# Reshaping an antibody against an alpha/beta fold hydrolase, one swap at a time

The target is an alpha/beta fold hydrolase from Actinomycetes.

Target sequence: MRTISRDGVRIAFEVVGRGRPLVLLHGFYGDRTTWHQSGHVAALADDHRLVLIDARGHGESDAPHDPDSYRIDRQVDDVIAVLDALGIDQAALWGASMGGTIGLHLAWSATRTPGSHRSGTPPPRSLAPP

Starting antibody, heavy and light variable chains, each numbered sequentially from its own first residue: VH: EVQLVESGGGLVQPGGSLRLSCAASGFTLSIYGIHWVRQAPGKGLEWVASIIAGYDFIYYADSVKGRFTISADTSKNTAYLQMNSLRAEDTAVYYCARNGEIGKGGAMAYWGQGTLVTVSS VL: DIQMTQSPSSLSASVGDRVTITCRASQSVLDFLAWYQQKPGKAPKLLIYSANKLQSGVPSRFSGSRSGTDFTLTISSLQPEDFATYYCQQSYDESLLTFGQGTKVEIK

Here is the predicted structure of the unmutated complex.
Amino acid sequence: MRTISRDGVRIAFEVVGRGRPLVLLHGFYGDRTTWHQSGHVAALADDHRLVLIDARGHGESDAPHDPDSYRIDRQVDDVIAVLDALGIDQAALWGASMGGTIGLHLAWSATRTPGSHRSGTPPPRSLAPP
Amino acid sequence: EVQLVESGGGLVQPGGSLRLSCAASGFTLSIYGIHWVRQAPGKGLEWVASIIAGYDFIYYADSVKGRFTISADTSKNTAYLQMNSLRAEDTAVYYCARNGEIGKGGAMAYWGQGTLVTVSS
Amino acid sequence: DIQMTQSPSSLSASVGDRVTITCRASQSVLDFLAWYQQKPGKAPKLLIYSANKLQSGVPSRFSGSRSGTDFTLTISSLQPEDFATYYCQQSYDESLLTFGQGTKVEIK
């Protein structure tokens, strides 16, 4: 599935499972398939609506050439665009490294915007598979 | 052709400072991980620091946190390692390296030839 | 912290021998593992990326494999130019990259 971010960049994502919304954000050297390989999807899909996002420049998402396109606010906009496309007002968020940084900036932005309910709880920086 | 050329190594006293440069050519550094990796005489490879300039991501090994600063000047296509409060155990050849394409993980496909830093009284 | 432990620390072998070097991660790094060759006075050279994929220009006698947290570099028939030190390196988390301590392959 794909959506268009605020700046026109196409963002690829996948929805797996049912239950509470949980966004999974990969690290810099990965893509959304990292969560399948680590076993997180298999462990969580029965109790969560998992939203697996390819960050810009990764996986099946667009990779703009302009360096300014990779600023953290642009990457936060990507997550918001996916949540909006899915009609999700609130979700927990797990991020590995880069994904954790995006999640922290999203959570900070949501707490400063009146009426926004987009918040997340980033996982520990180091993710050990089961 | 991707090339990385380190410079700025030399002899420095303990407690001193030194700035290393990594001049990149054949690519735009802003979307790649640029890494400093050091090797003490007769020892193995040790990762020191990384920068991904377009993302503003900067990472340090615990052994250098608070003493070393990695930076980049994208207009000069050059990364820097500012080394402060130098210790004898910082003596090493310092390599600059870049990861391969994103789909190839964080493997360091390109390396410079290194610059020697000697910290000695 | 993710520690990478190589085994053995050194080995002696003859031209034509099959050589196997192992690297164990202290926790899962998935397939985010690379192998490097380094000769004295030279920069490291990438051999294997993503655990088992051969870097362009590297001879096919080099191969990599993964079983859980155990990784193996194999040289199927050792050549004179293969006497070097070999390192593994994980990049599972871009905020912490770690190398194994190295394996020196020496002529018997």

Every structure, contact and effect on binding described here was computed: presumably a reasonable guess, but not a measurement.

## Light-chain F32Q

The first mutant carried a single swap in the first light-chain loop, F32Q, and it was predicted to be neutral. In the template, the binder's Phe32 lay against the target's Tyr29 and Gly30. Gln32 gave up that aromatic packing, but its side chain hydrogen-bonded to the backbone of the target's Tyr29. Elsewhere, heavy-chain Ile102 lost its contact with the target's His58. A plausible reading is that the new polar contact made up for the lost aromatic surface. The template stayed as it was, with Phe32.

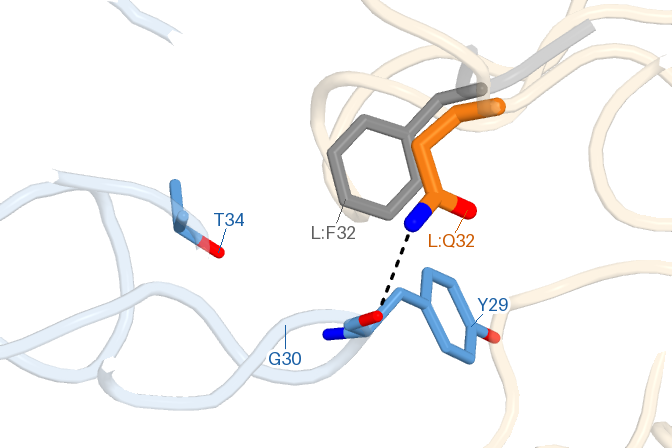
Light-chain F32Q, with the old side chain in gray, the new one in orange, and the target's Tyr29, Gly30 and Thr34 in blue. Throughout, dashed lines are the polar contacts of just the one model drawn; the discussion ignores those that don't recur across predictions.

## Heavy-chain I102V

Next came I102V, in the third heavy-chain loop. Computed binding stayed about level. Ile102 had packed against two target residues, Phe28 and His58, and Val102 kept only His58. Light-chain Leu30 also lost its contact with the target's Gln37. Valine is one carbon smaller than isoleucine and just as nonpolar, so the change in character was small, which may be why so little moved. Ile102 remained in the template.

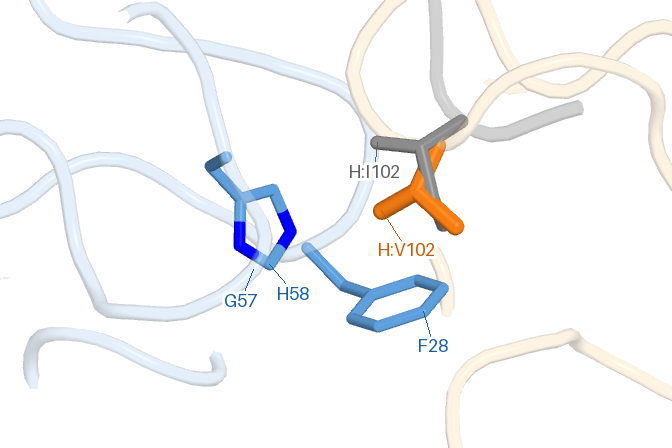
Heavy-chain I102V, shown with the target's Phe28, Gly57 and His58.

## Heavy-chain G105S

The swap G105S sat a little further along the same heavy-chain loop. The modelled interface neither improved nor deteriorated. Gly105 had only grazed the target's Tyr29, and Ser105 did no more than that. A small hydroxyl-bearing side chain was added without gaining any steady partner on the target, which fits an unchanged prediction. The template kept Gly105.

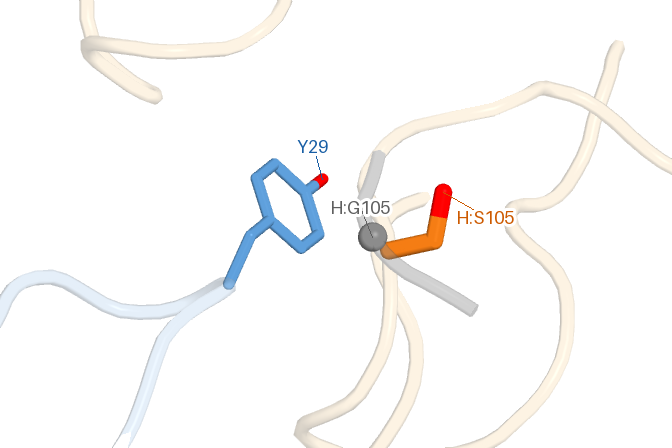
Heavy-chain G105S, shown with the target's Tyr29.

## Light-chain L30Q

Attention then moved back to the first light-chain loop, with L30Q. This mutant was expected to be a weaker binder than the template. Leu30 had packed on the target's Gln37 and Ser38, and Gln30 held on to Ser38 alone. Although Gln37 is itself polar, no hydrogen bond to it appeared. The likeliest cost was the loss of leucine's nonpolar packing, with no new polar contact to pay for it. Leu30 stayed.

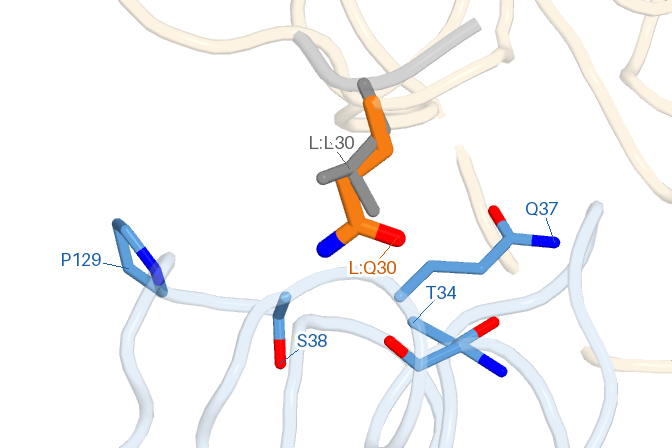
Light-chain L30Q, shown with the target's Thr34, Gln37, Ser38 and Pro129.

## Light-chain L30F

The same position was tried with an aromatic ring, L30F. The modelled interface deteriorated here too. Phe30 is nonpolar, like leucine, but bulkier, and it also kept Ser38 while losing the target's Gln37. There was one gain elsewhere: the backbone of heavy-chain Gly105 formed a hydrogen bond with the backbone of the target's Tyr29. That did not rescue the prediction. Size may be the problem for phenylalanine, since its nonpolar character matched what it replaced. The template went on with Leu30.

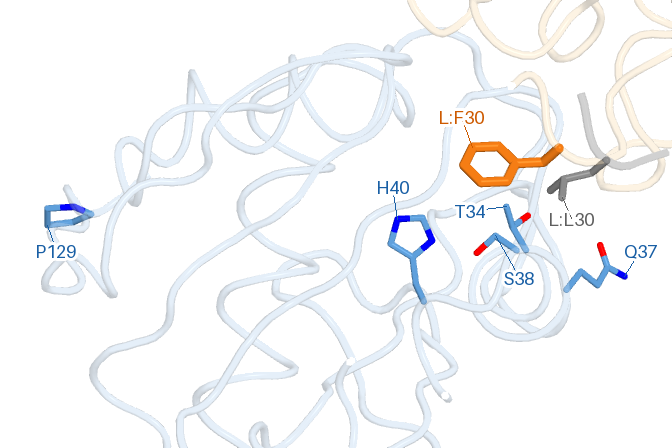
Light-chain L30F, shown with the target's Thr34, Gln37, Ser38, His40 and Pro129.

## Heavy-chain F57I

In the second heavy-chain loop, F57I replaced an aromatic side chain with a smaller, branched one. It was predicted to make no real difference. Phe57 had packed on the target's Met98 and Thr101; Ile57 still reached Met98 but no longer Thr101. Nonpolar contact with Met98 survived, and that may have been enough to hold the prediction steady. Phe57 was retained.

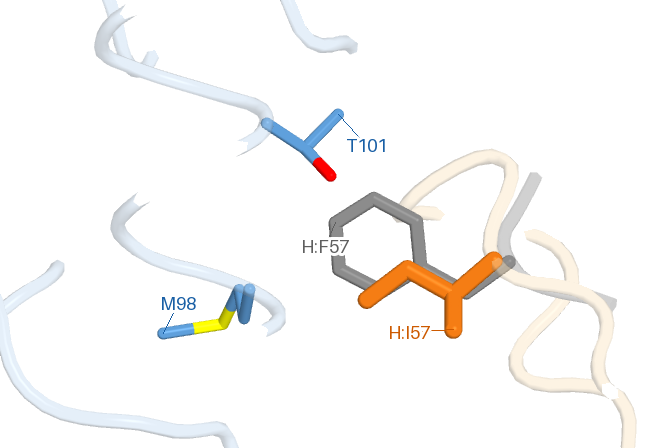
Heavy-chain F57I, shown with the target's Met98 and Thr101.

## Light-chain F32I

Light-chain position 32 came up again, this time as F32I. The swap was predicted to diminish binding. Where Phe32 had packed on the target's Tyr29 and Gly30, Ile32 made only slight contact with Tyr29. Heavy-chain Thr28 picked up packing on the target's Pro67, without offsetting the result. Isoleucine is nonpolar but has no ring, and unlike Gln32 it cannot hydrogen-bond through its side chain, so it probably lost one kind of contact without gaining another. Phe32 stayed in the template.

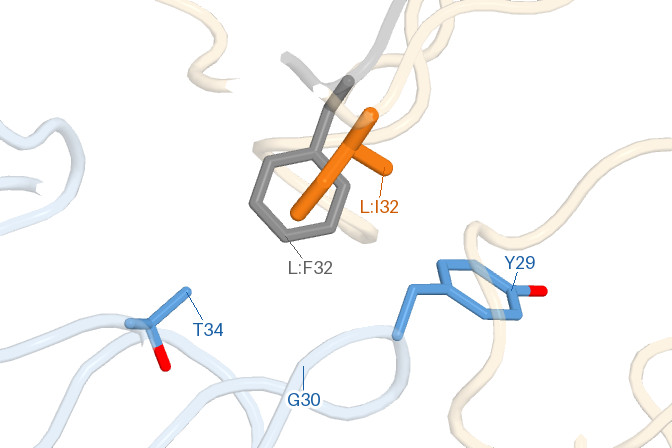
Light-chain F32I, shown with the target's Tyr29, Gly30 and Thr34.

## Light-chain F32G

F32G went further and removed the side chain altogether. Computed binding went down. Gly32 had no steady contact with the target at all, so the packing that Phe32 had made on the target's Tyr29 and Gly30 was simply gone. With no side chain there was nothing to replace it, which is the probable reason for the loss. The template was unchanged.

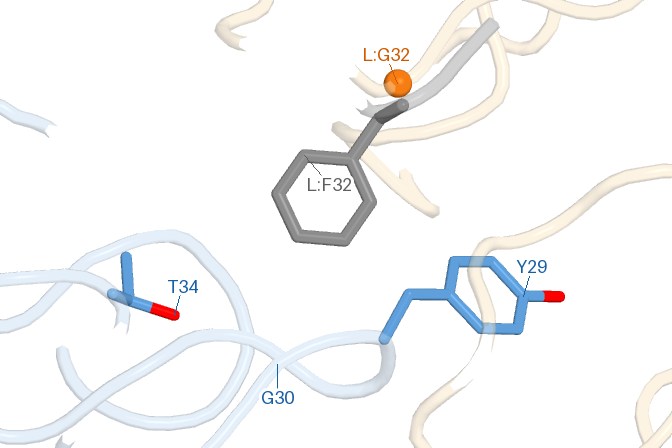
Light-chain F32G, shown with the target's Tyr29, Gly30 and Thr34.

## Heavy-chain F57L

Back in the second heavy-chain loop, the swap was F57L. This mutant was predicted to boost binding by a large margin, and it became the new template. The contacts do not explain why. Phe57 had packed on the target's Met98 and Thr101, and Leu57 packed on the same two residues. Leucine and isoleucine have the same atoms and differ only in branching, yet Ile57 had left the prediction flat and had lost Thr101. Side-chain shape may therefore matter here, but that is an inference. From this point on, the template carried Leu57.

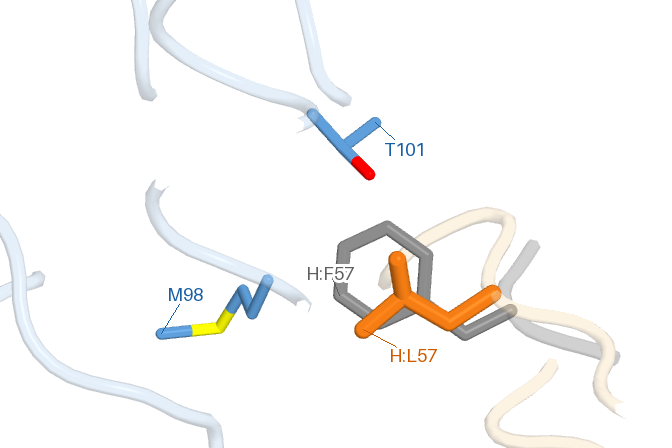
Heavy-chain F57L, shown with the target's Met98 and Thr101.

## Heavy-chain G54I

Three residues earlier in that loop, G54I put a nonpolar side chain where there had been none. It was expected to be a stronger binder than the Leu57 template, by a clear margin though not such a large one. Gly54 had only brushed the target's Pro67, Tyr70 and Arg71, whereas Ile54 packed firmly on Tyr70. Heavy-chain Ile102 lost its contact with the target's His58 in exchange. Added nonpolar surface against the tyrosine's ring is a reasonable explanation. The template now carried both Leu57 and Ile54.

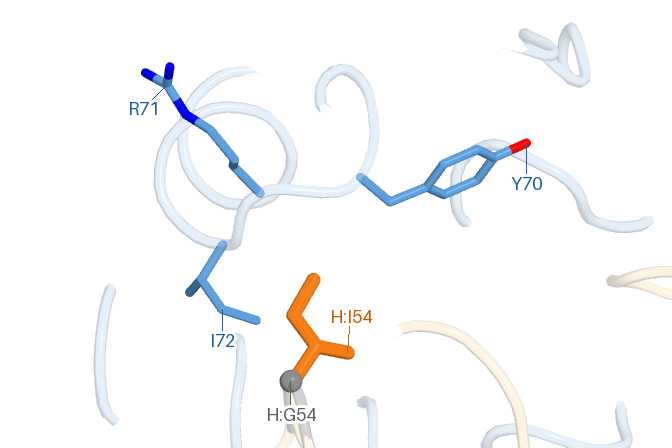
Heavy-chain G54I, with the old binder laid onto the new pose and the target's Tyr70, Arg71 and Ile72 shown.

## Light-chain S95A

S95A, in the third light-chain loop, exchanged a hydroxyl for a plain methyl group. The swap was predicted to be neutral. Neither Ser95 nor Ala95 had a steady contact with the target, so there was no interaction for the lost hydroxyl to break. Ser95 stayed in the template.

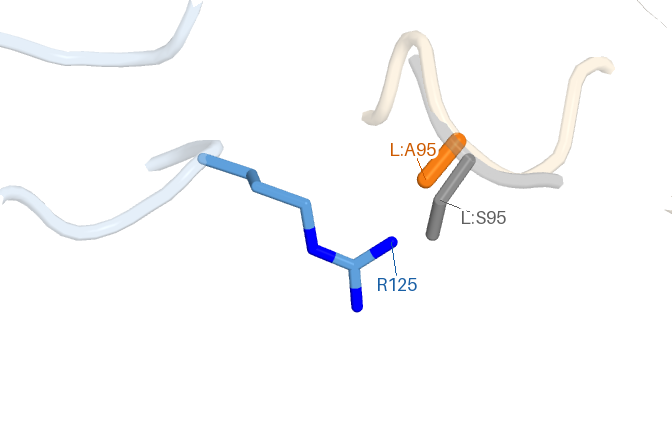
Light-chain S95A, shown with the target's Arg125.

## Heavy-chain N99T

The next mutant carried N99T, at the start of the third heavy-chain loop. The modelled interface came out about as good as the template's. Asn99 had packed on the target's Tyr29, while Thr99 only skimmed Tyr29 and Phe28. Meanwhile light-chain Ser91 took up packing on Tyr29, which may have balanced the loss. The template kept Asn99.

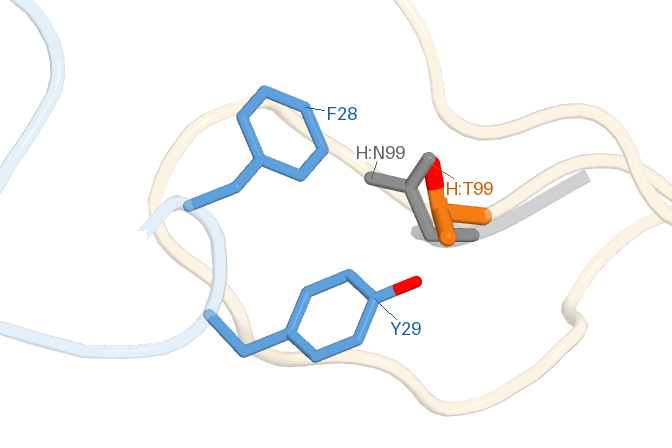
Heavy-chain N99T, shown with the target's Phe28 and Tyr29.

## Light-chain F32N

Light-chain position 32 was revisited in the newer template with F32N. Computed binding was essentially unchanged. In this template Phe32 was no longer well packed; it had only light contact with the target's Tyr29, Gly30 and Thr34. Asn32 kept a light touch on Tyr29 alone. With so little contact there beforehand, the swap probably had little to lose. Phe32 remained.

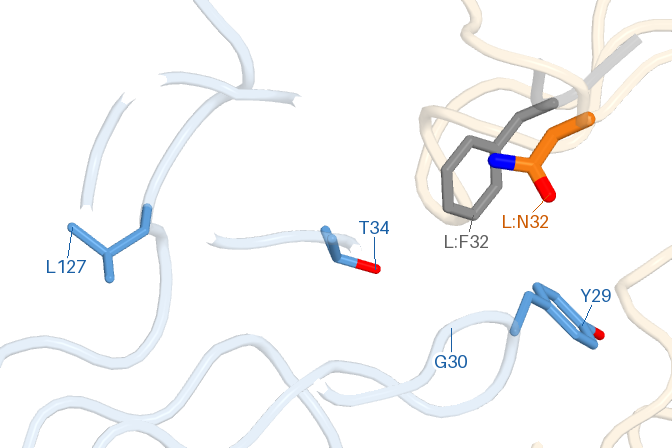
Light-chain F32N, shown with the target's Tyr29, Gly30, Thr34 and Leu127.

## Heavy-chain T28V

In the first heavy-chain loop, T28V traded a hydroxyl for a methyl group at nearly constant size. It was predicted to be neutral. Thr28 had packed on the target's Pro67, and Val28 did the same. Proline's side chain is nonpolar and offers the hydroxyl no partner, so losing it probably cost little. Thr28 stayed.

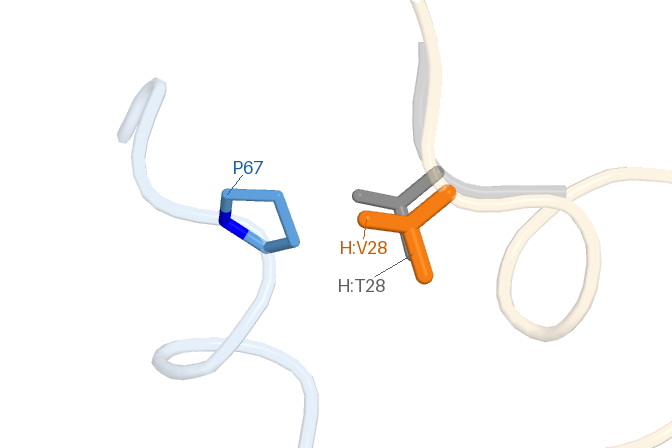
Heavy-chain T28V, shown with the target's Pro67.

## The design that came out on top

The best design overall was the starting antibody with two heavy-chain swaps, F57L and G54I. It was predicted to bind far better than the start.

Final antibody, heavy and light variable chains: VH: EVQLVESGGGLVQPGGSLRLSCAASGFTLSIYGIHWVRQAPGKGLEWVASIIAIYDLIYYADSVKGRFTISADTSKNTAYLQMNSLRAEDTAVYYCARNGEIGKGGAMAYWGQGTLVTVSS VL: DIQMTQSPSSLSASVGDRVTITCRASQSVLDFLAWYQQKPGKAPKLLIYSANKLQSGVPSRFSGSRSGTDFTLTISSLQPEDFATYYCQQSYDESLLTFGQGTKVEIK

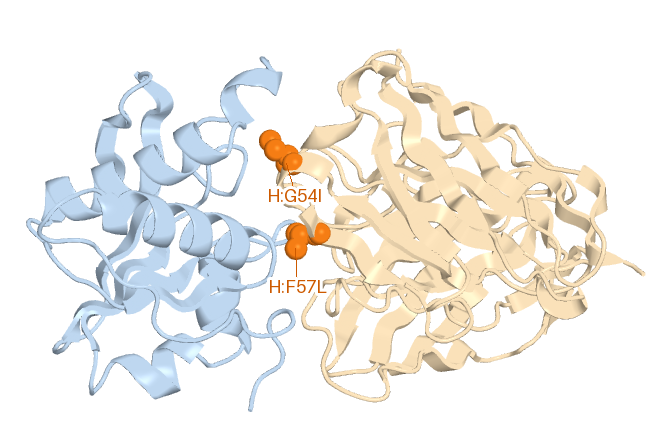
The whole final complex, with the target in pale blue, the binder in pale orange, and the side chains that differ from the start, heavy-chain Leu57 and Ile54, as orange spheres.

## What this target wants from a binder

The predictions favor a nonpolar second heavy-chain loop. At position 57, leucine was preferred over phenylalanine and isoleucine, though the contacts do not say why. At position 54, isoleucine against the target's Tyr70 was preferred over bare glycine; no other side chain was tried. Between them, heavy-chain Tyr55 touched the target's Phe28, Ile72, Gln75, Met98 and Thr101 in the final model. It was never swapped, so its importance is inferred from contacts alone. The same goes for light-chain Glu94, which hydrogen-bonded to the target's Ser97 and to the backbone of Phe28.

At light-chain position 30, the predictions favor leucine, and both polar glutamine and bulkier phenylalanine are best avoided. Position 32 of that chain is subtler. Glutamine and asparagine were tolerated, each in a different template, while isoleucine and glycine were predicted to weaken the starting design. Neither of those two was retried in the later template, where Phe32 mattered less by its contacts.

Elsewhere, the single conservative swaps tested at heavy-chain positions 28, 99, 102 and 105 and light-chain position 95 changed little. Those sites look tolerant of similar side chains, but larger changes there remain untested.